# Shaping a minibinder against glutathione peroxidase

A tryptophan sits among the loops of this site on glutathione peroxidase from Bacillales, along with two phenylalanines and several lysines.

Target sequence: MTTVYDFTVEKADGDKYSMDNYRGKPLVIVNTASKCGFTSQFKELQELYDEYKGKGLVILGFPSDNFNNQEFAEMGQTMAFCELNYGVTFPMFSKVNVKGNAIEPLFSYLTSQKKGMITEGIKWNFTKFVIDRDGNIVERFAPQTAPIKMKKVIECIVQ

Starting 64-residue minibinder: SEYLIHKLYEILSESVFENPDLSNAERIRMLEDYKEKYRNDPSLTKKETQDLVALIDEFIEDYR

Folding the sequences together gives this model.
Amino acid sequence: MTTVYDFTVEKADGDKYSMDNYRGKPLVIVNTASKCGFTSQFKELQELYDEYKGKGLVILGFPSDNFNNQEFAEMGQTMAFCELNYGVTFPMFSKVNVKGNAIEPLFSYLTSQKKGMITEGIKWNFTKFVIDRDGNIVERFAPQTAPIKMKKVIECIVQ
Amino acid sequence: SEYLIHKLYEILSESVFENPDLSNAERIRMLEDYKEKYRNDPSLTKKETQDLVALIDEFIEDYR
């Protein structure tokens, strides 16, 4: 049976990275965009990370330009922007597709397991998936939903 | 219908979601106005209207 741990992703430096490295850890997986007006959500995500990383929480950011091309062309620009403007210290990965024929396999899996309202796919930047320590996708949060709304489910899964 | 959902997010992102000058009550009022606009839009199918209204209702709940 396929799990979230069966996927390989690409780190911001281009290195391949198995999701199996996150086995046993509570996770938040989010598609991001550096030029999106929702970029204030980076600050809230960082605050949640700071609060819960001591309990094992990891937040995984996957930049995408699929919604109005709101991401930098080069990953160095993305990393500098996120650090300088929001102090982001949680892992950020290489830019991916989150829709269409070239969709990143991890995101194809996530949306198949936890469907959005009306349609299954990612609807906009900052869709959040919460994964428990067993790799179960326990909740999906819509783009407009502020990350602080995840706190209750995060408290449950970090136990 | 994904095209319409994407267009709705595009329209609302700057005018409502990302507008720092709005209170949550003001965001809700604007979202209610968009629901009425779509309910009265003759170019939309019944299902398209239902989908857009349901999605806007979800947005409104986030600001309550």
């Amino acid at each position: 049976m396929t799990t979230v741990y069966d996927f390989t992703v690409e780190k911001a430096d281009g290195d391949k990275y198995s999701m199996d490295n996150y086995r046993g850890k509570p996770l938040v997986i989010v598609n991001t965009a550096s030029k999106c007006g929702f970029t204030s959500q980076f600050k809230e995500l960082q605050e949640l990370y700071d609060e819960y990383k001591g309990k094992g929480l990891v937040i995984l950011g996957f930049p995408s330009d699929n919604f109005n091309n709101q991401e930098f062309a080069e990953m160095g620009q993305t990393m500098a922007f996120c650090e300088l403007n929001y102090g982001v210290t949680f892992p950020m990965f290489s830019k991916v597709n989150v829709k269409g024929n070239a969709i990143e396999p991890l995101f194809s899996y996530l949306t198949s397991q936890k469907k959005g309202m009306i349609t299954e796919g990612i609807k906009w930047n900052f869709t959040k998936f919460v994964i428990d320590r067993d790799g179960n996708i326990v909740e999906r949060f819509a783009p407009q939903t502020a990350p602080i709304k995840m706190k209750k489910v995060i408290e449950c899964i970090v136990q | 219908s994904e095209y319409l959902i994407h267009k709705l997010y595009e329209i609302l992102s700057e005018s409502v979601f990302e507008n720092p000058d709005l209170s949550n009550a003001e965001r809700i009022r604007m979202l209610e106005d968009y629901k009425e606009k779509y309910r009265n839009d003759p170019s939309l199918t019944k299902k398209e209207t239902q989908d857009l209204v349901a999605l806007i209702d979800e947005f409104i709940e986030d600001y309550r």

All structures and binding outcomes here are computed; none is measured. Each mutant is made from and compared with the working design, the best so far. Edited residues are the binder's, and the partners they touch are the target's.

## 1. Phe17→Tyr

In helix 1, Phe17 rests against target Phe38 and Gln144. What does adding a hydroxyl do?

The edit is predicted to strengthen binding and is carried forward. Tyr17 keeps Phe38, trades Gln144 for Gln41 and Ala146, and hydrogen-bonds to Gln41, which probably anchors the ring.

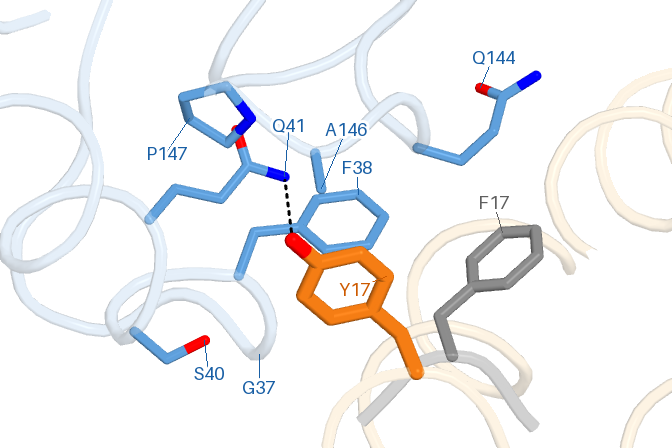
Phe17→Tyr, with the old side chain gray, the new one orange, and target residues including Phe38 and Gln41 blue. In every panel, a dashed line is a polar contact in that particular model; only those that persist from model to model count as bonds in the text.

## 2. Asp62→Glu

In helix 3, Asp62 hydrogen-bonds to target Thr145 and shares a backbone hydrogen bond with Lys149. How does a longer acid fare?

Predicted binding strengthens, and Glu62 joins the working design. It keeps those bonds, touches Gln144 and forms a salt bridge with Lys149, perhaps helped by its extra reach. Binder Glu2 also pairs with target Lys99.

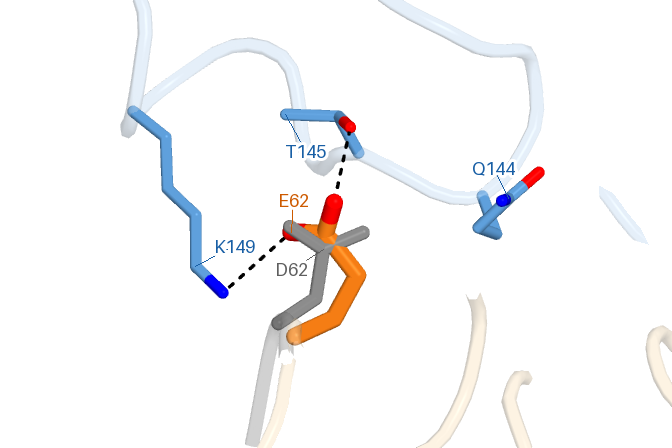
Asp62→Glu beside target Gln144, Thr145 and Lys149.

## 3. Glu10→Ser + Ser13→Thr

In helix 1, Glu10 hydrogen-bonds to target Asn68 and touches Trp124, while Ser13 meets Gly37 and Phe38. What if one shrinks and the other branches?

The pair is predicted to weaken binding greatly and is dropped. Both positions keep their partners, but binder Tyr17 loses target Gln41, and the Lys99 bridge disappears. The helix may shift, though neither edit can be singled out.

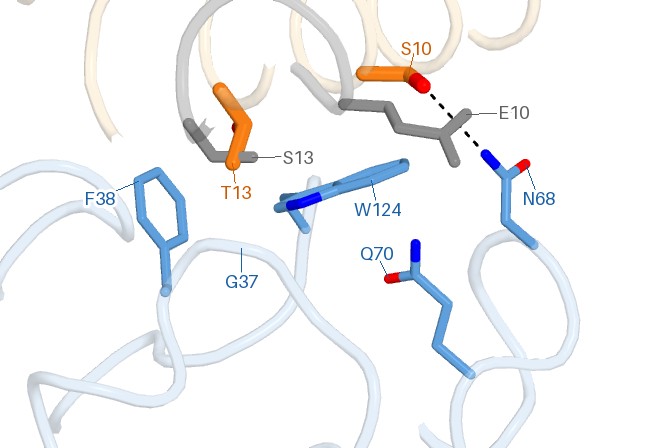
Glu10→Ser + Ser13→Thr near target Gly37, Phe38, Asn68 and Trp124.

## 4. Lys7→Gln

Lys7, in helix 1, has no lasting target contact. Does its charge matter?

Predicted binding is essentially unchanged, and the working design stays. Gln7 only grazes Asn68, suggesting a peripheral position.

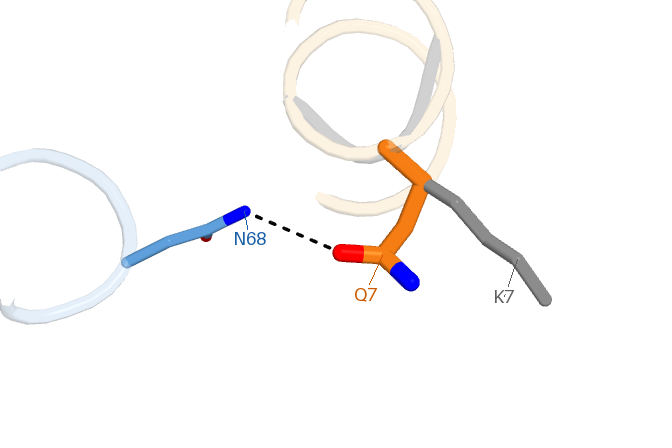
Lys7→Gln near target Asn68.

## 5. Glu14→Asp

Glu14, in helix 1, just brushes target Gly37. What follows from shortening it?

The edit is predicted to weaken binding sharply and is discarded. Asp14 still brushes Gly37, so local contacts do not explain this. Elsewhere, contacts with target Lys99 and Ala146 vanish. Aspartate's lower helix propensity may contribute.

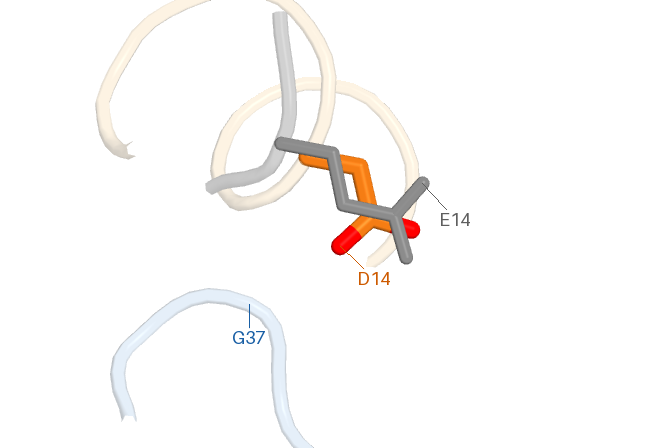
Glu14→Asp beside target Gly37.

## 6. His6→Phe

His6, in helix 1, lies against target Phe67 and Trp124. How does a nonpolar ring compare?

Modelled binding weakens, so His6 stays. Phe6 keeps both partners and adds Lys99 and Lys123, but binder Glu2 loses its bridge to Lys99. A polar ring may better suit this lysine-lined edge.

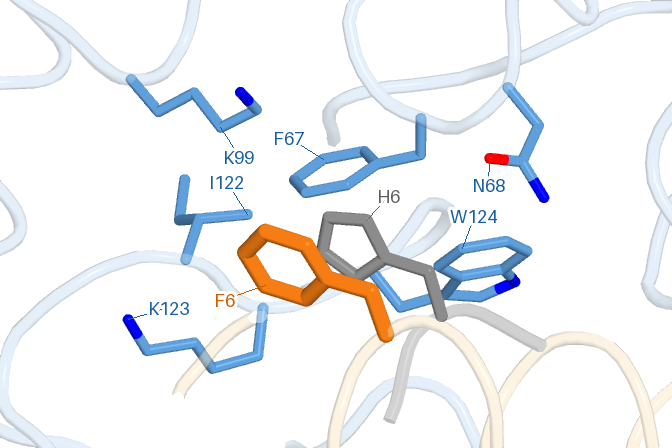
His6→Phe among target Phe67, Lys99, Lys123 and Trp124.

## 7. Tyr9→Asn

Tyr9, in helix 1, contacts target Phe38, Lys123, Trp124 and Pro143 and hydrogen-bonds to Gln144. What does a small amide do here?

It is predicted to weaken binding severely and is not kept. No reliable binding pose emerges. Asparagine is probably too short to fill the ring's space or reach Gln144.

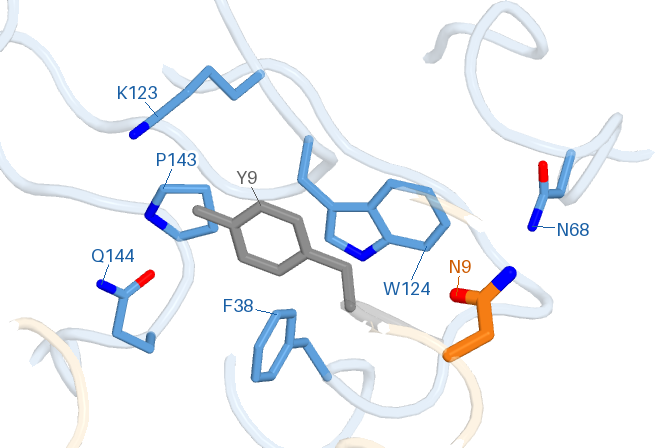
Tyr9→Asn overlaid on the earlier pose, with target Phe38, Trp124 and Gln144.

## 8. Phe59→Trp

Phe59, in helix 3, leans on target Phe38 and Gln144. What happens with a larger ring?

Predicted binding weakens greatly, and Phe59 remains. The mutant cannot be placed with confidence, possibly because the indole crowds a snug space.

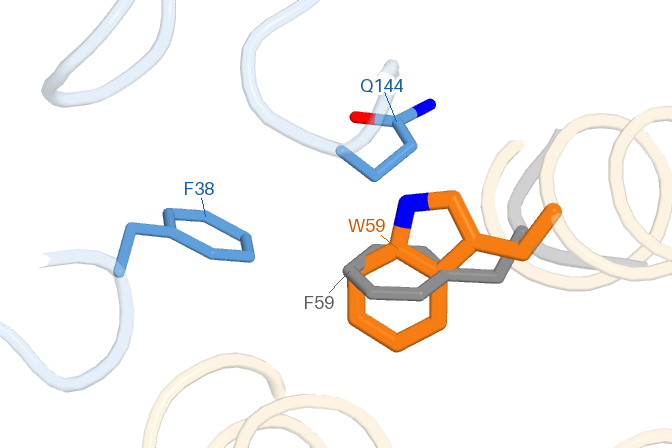
Phe59→Trp overlaid on the earlier pose, with target Phe38 and Gln144.

## 9. Tyr9→Leu + Phe59→Glu

Both original rings touch target Phe38 and Gln144. How do an aliphatic side chain and an acid compare?

Together they are predicted to weaken binding drastically, and neither is kept. The pose is uncertain. Losing aromatic packing and putting a charge near Phe38 are plausible causes, which this mutant cannot separate.

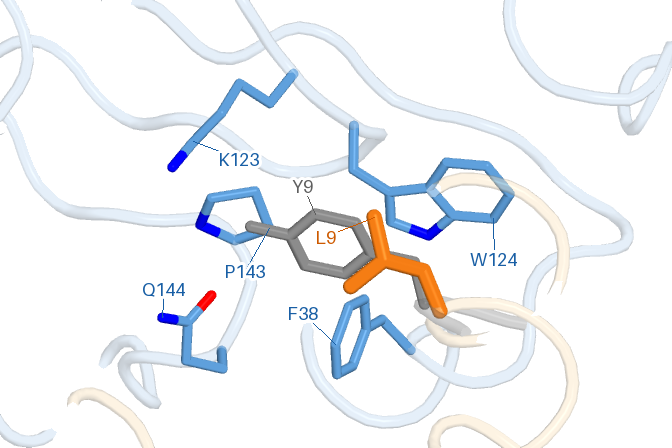
Tyr9→Leu overlaid on the earlier pose, with target Phe38, Trp124 and Pro143.

## 10. His6→Asn + Tyr17→Phe

His6 touches target Phe67 and Trp124, while Tyr17 meets Phe38, Gln41 and Ala146. What comes of pairing an amide with the starting phenylalanine?

Computed binding weakens greatly, so the working design stands. Asn6 retains only Trp124, and Phe17 returns to Phe38 and Gln144 without the Gln41 hydrogen bond. Both losses may count.

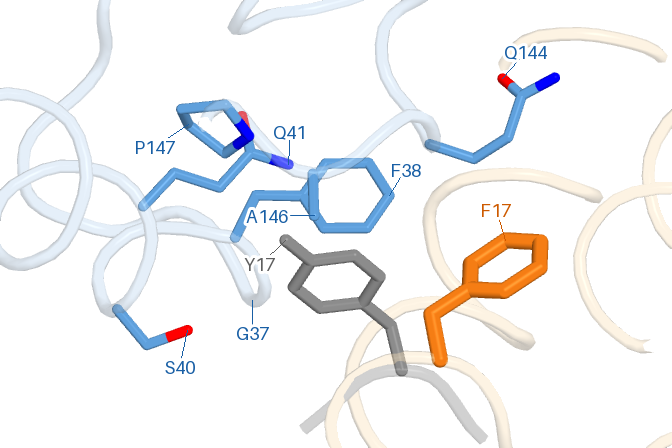
Tyr17→Phe near target Phe38, Gln41 and Gln144.

## 11. His6→Thr

His6 spans target Phe67 and Trp124. How does a short, branched side chain fare?

Threonine is predicted to weaken binding markedly and is set aside. Like asparagine, it holds Trp124 but loses Phe67, suggesting that reaching both takes a ring's size.

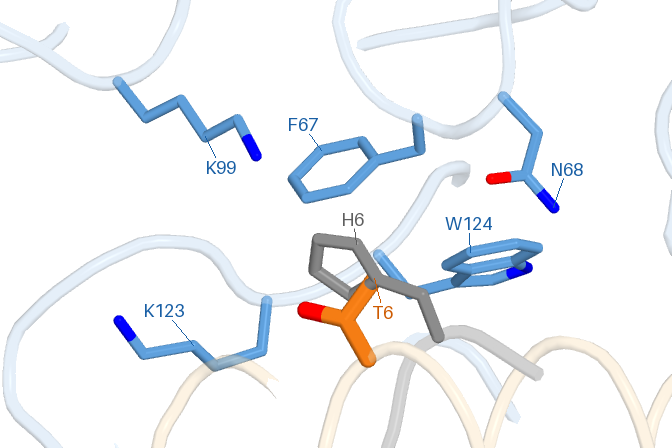
His6→Thr beside target Phe67 and Trp124.

## 12. Leu55→Asn

Leu55, in helix 3, only skims target Gln144. What if it becomes polar?

Predicted binding weakens steeply, and Leu55 stays. No dependable pose is found. So faint a contact hardly explains this; leucine may instead support the binder's own core.

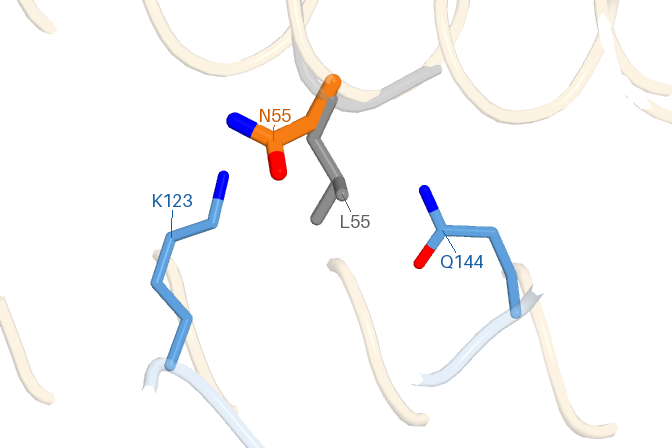
Leu55→Asn overlaid on the earlier pose, with target Lys123 and Gln144.

## 13. His6→Phe + Glu62→Gln

His6 meets target Phe67 and Trp124, and Glu62 engages Gln144, Thr145 and Lys149. What do a nonpolar ring and a neutral amide do together?

They are predicted to weaken binding and are dropped. Phe6 adds Lys99, while Gln62 replaces the Lys149 salt bridge with a hydrogen bond. His6→Phe alone fares similarly, so the cost of neutralizing position 62 is unclear.

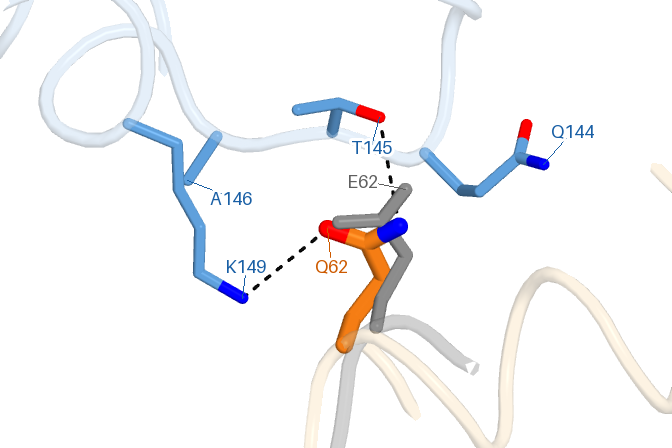
Glu62→Gln beside target Gln144, Thr145 and Lys149.

## 14. Glu62→Arg

Glu62 hydrogen-bonds to target Thr145 and pairs with Lys149. What does reversing its charge do?

The reversal is predicted to weaken binding greatly, so Glu62 remains. Arg62 loses both partners and merely grazes Glu44, Gln144 and Ala146, probably repelled by Lys149.

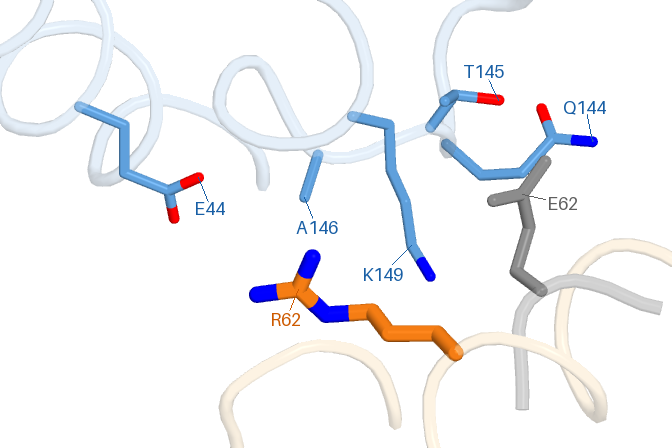
Glu62→Arg near target Glu44, Thr145 and Lys149.

## 15. Glu18→Leu

Glu18, in helix 1, touches target Gly37 and Phe38 and hydrogen-bonds to Ser40 and the Thr39 and Ser40 backbone. How does a hydrophobic residue compare?

Modelled binding weakens, and the edit is discarded. Leu18 only brushes Gly37, likely bringing bulk to a polar loop it cannot hydrogen-bond with.

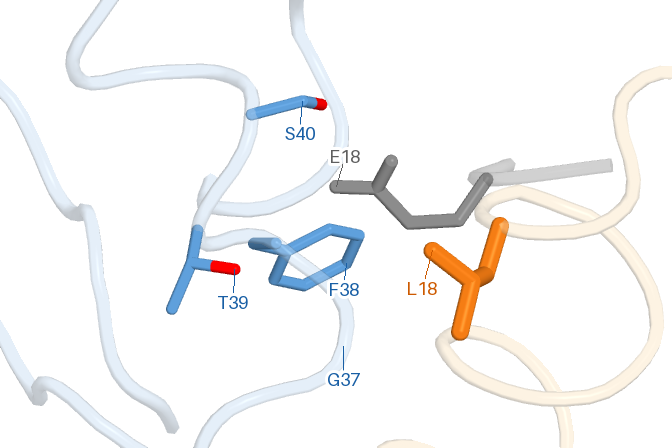
Glu18→Leu beside target Gly37, Phe38, Thr39 and Ser40.

## 16. Glu10→Leu

Glu10 hydrogen-bonds to target Asn68 and rests on Trp124. What does leucine change?

It is predicted to weaken binding, so Glu10 stays. Leu10 touches both partners but loses the hydrogen bond, a likely cost, and the Lys99 bridge also goes.

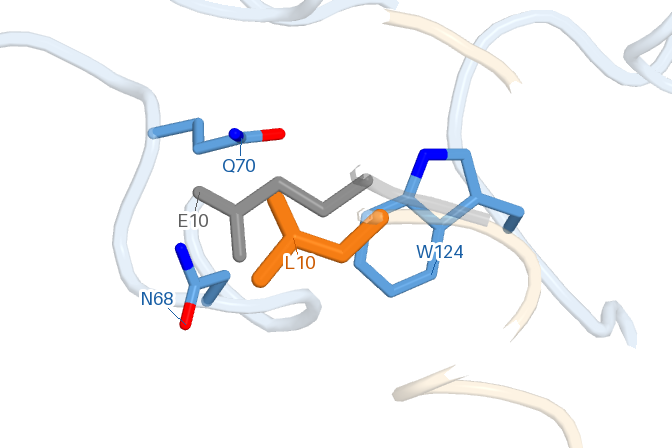
Glu10→Leu near target Asn68, Gln70 and Trp124.

## 17. Lys7→Gln + Glu18→Gly

Lys7 lacks a steady partner, while Glu18 engages the target loop from Gly37 to Ser40. What if one loses its charge and the other its side chain?

The pair is predicted to strengthen binding, and both edits enter the working design. Gln7 makes no lasting contact and Gly18 just skims Gly37, so contacts do not explain the gain. Lys7→Gln alone changes little, which points to glycine or the combination. Perhaps glycine avoids both leucine's bulk and the cost of stripping water from glutamate.

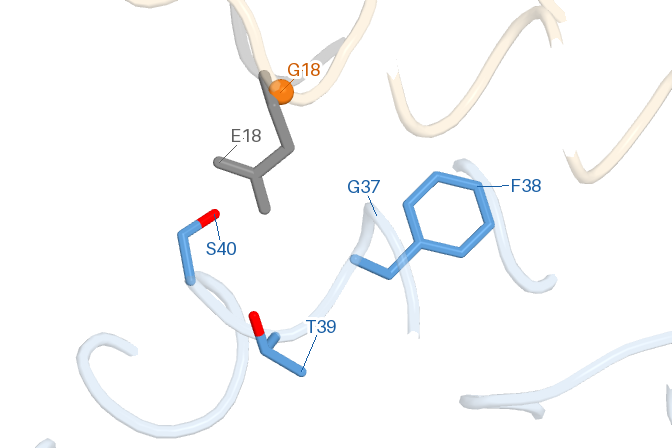
Glu18→Gly beside target Gly37, Phe38, Thr39 and Ser40.

## 18. Gly18→Gln + Glu58→Tyr

Gly18 skims target Gly37, while Glu58, in helix 3, forms a salt bridge with Lys123 and hydrogen-bonds to Gln144. How do two larger, neutral residues fare?

Predicted binding weakens severely, and neither edit is kept. The mutant has no trustworthy pose. Crowding at position 18 or losing the acid at 58 could be responsible.

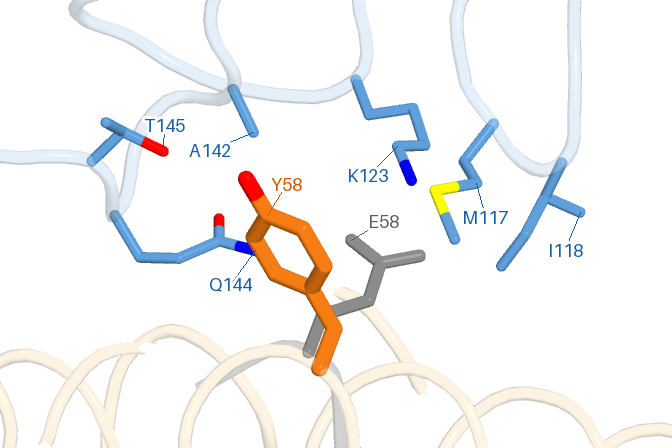
Glu58→Tyr overlaid on the earlier pose, with target Met117, Lys123 and Gln144.

## What this target wants

The best design is mutant 17, carrying Lys7→Gln + Phe17→Tyr + Glu18→Gly + Asp62→Glu. It is predicted to bind far more strongly than the start, with a confidently modelled interface.

Final sequence: SEYLIHQLYEILSESVYGNPDLSNAERIRMLEDYKEKYRNDPSLTKKETQDLVALIDEFIEEYR

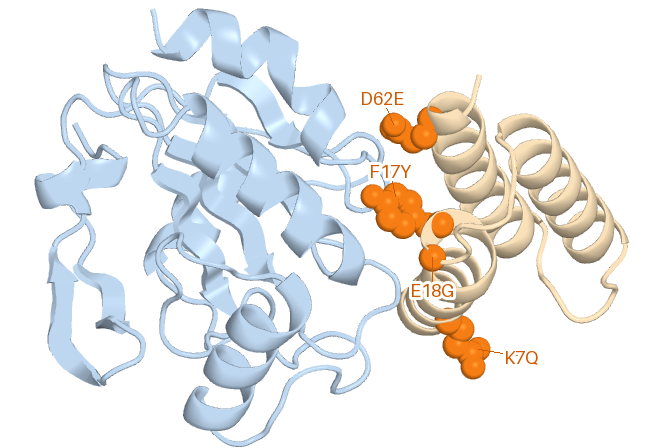
The final complex, with the target pale blue, the binder pale orange, and side chains that differ from the start as orange spheres.

The predictions favor an aromatic center: binder Tyr9 against target Phe38 and Trp124, binder Phe59 against Phe38, and binder His6 across Phe67 and Trp124. At binder position 17, they favor a tyrosine that hydrogen-bonds to target Gln41.

Around that center, the favored design presents acids. Binder Glu62, Glu58 and Glu2 pair with target Lys149, Lys123 and Lys99, respectively, although only position 62 is tested alone. Binder Glu10 hydrogen-bonds to target Asn68.

Elsewhere on the binder, the predictions favor keeping Glu14 and Leu55 despite their faint contacts, and using Gly18 together with Gln7. They disfavor losing the rings at 6 or 9, enlarging the ring at 59, placing leucine at 10 or 18, and putting a positive charge at 62.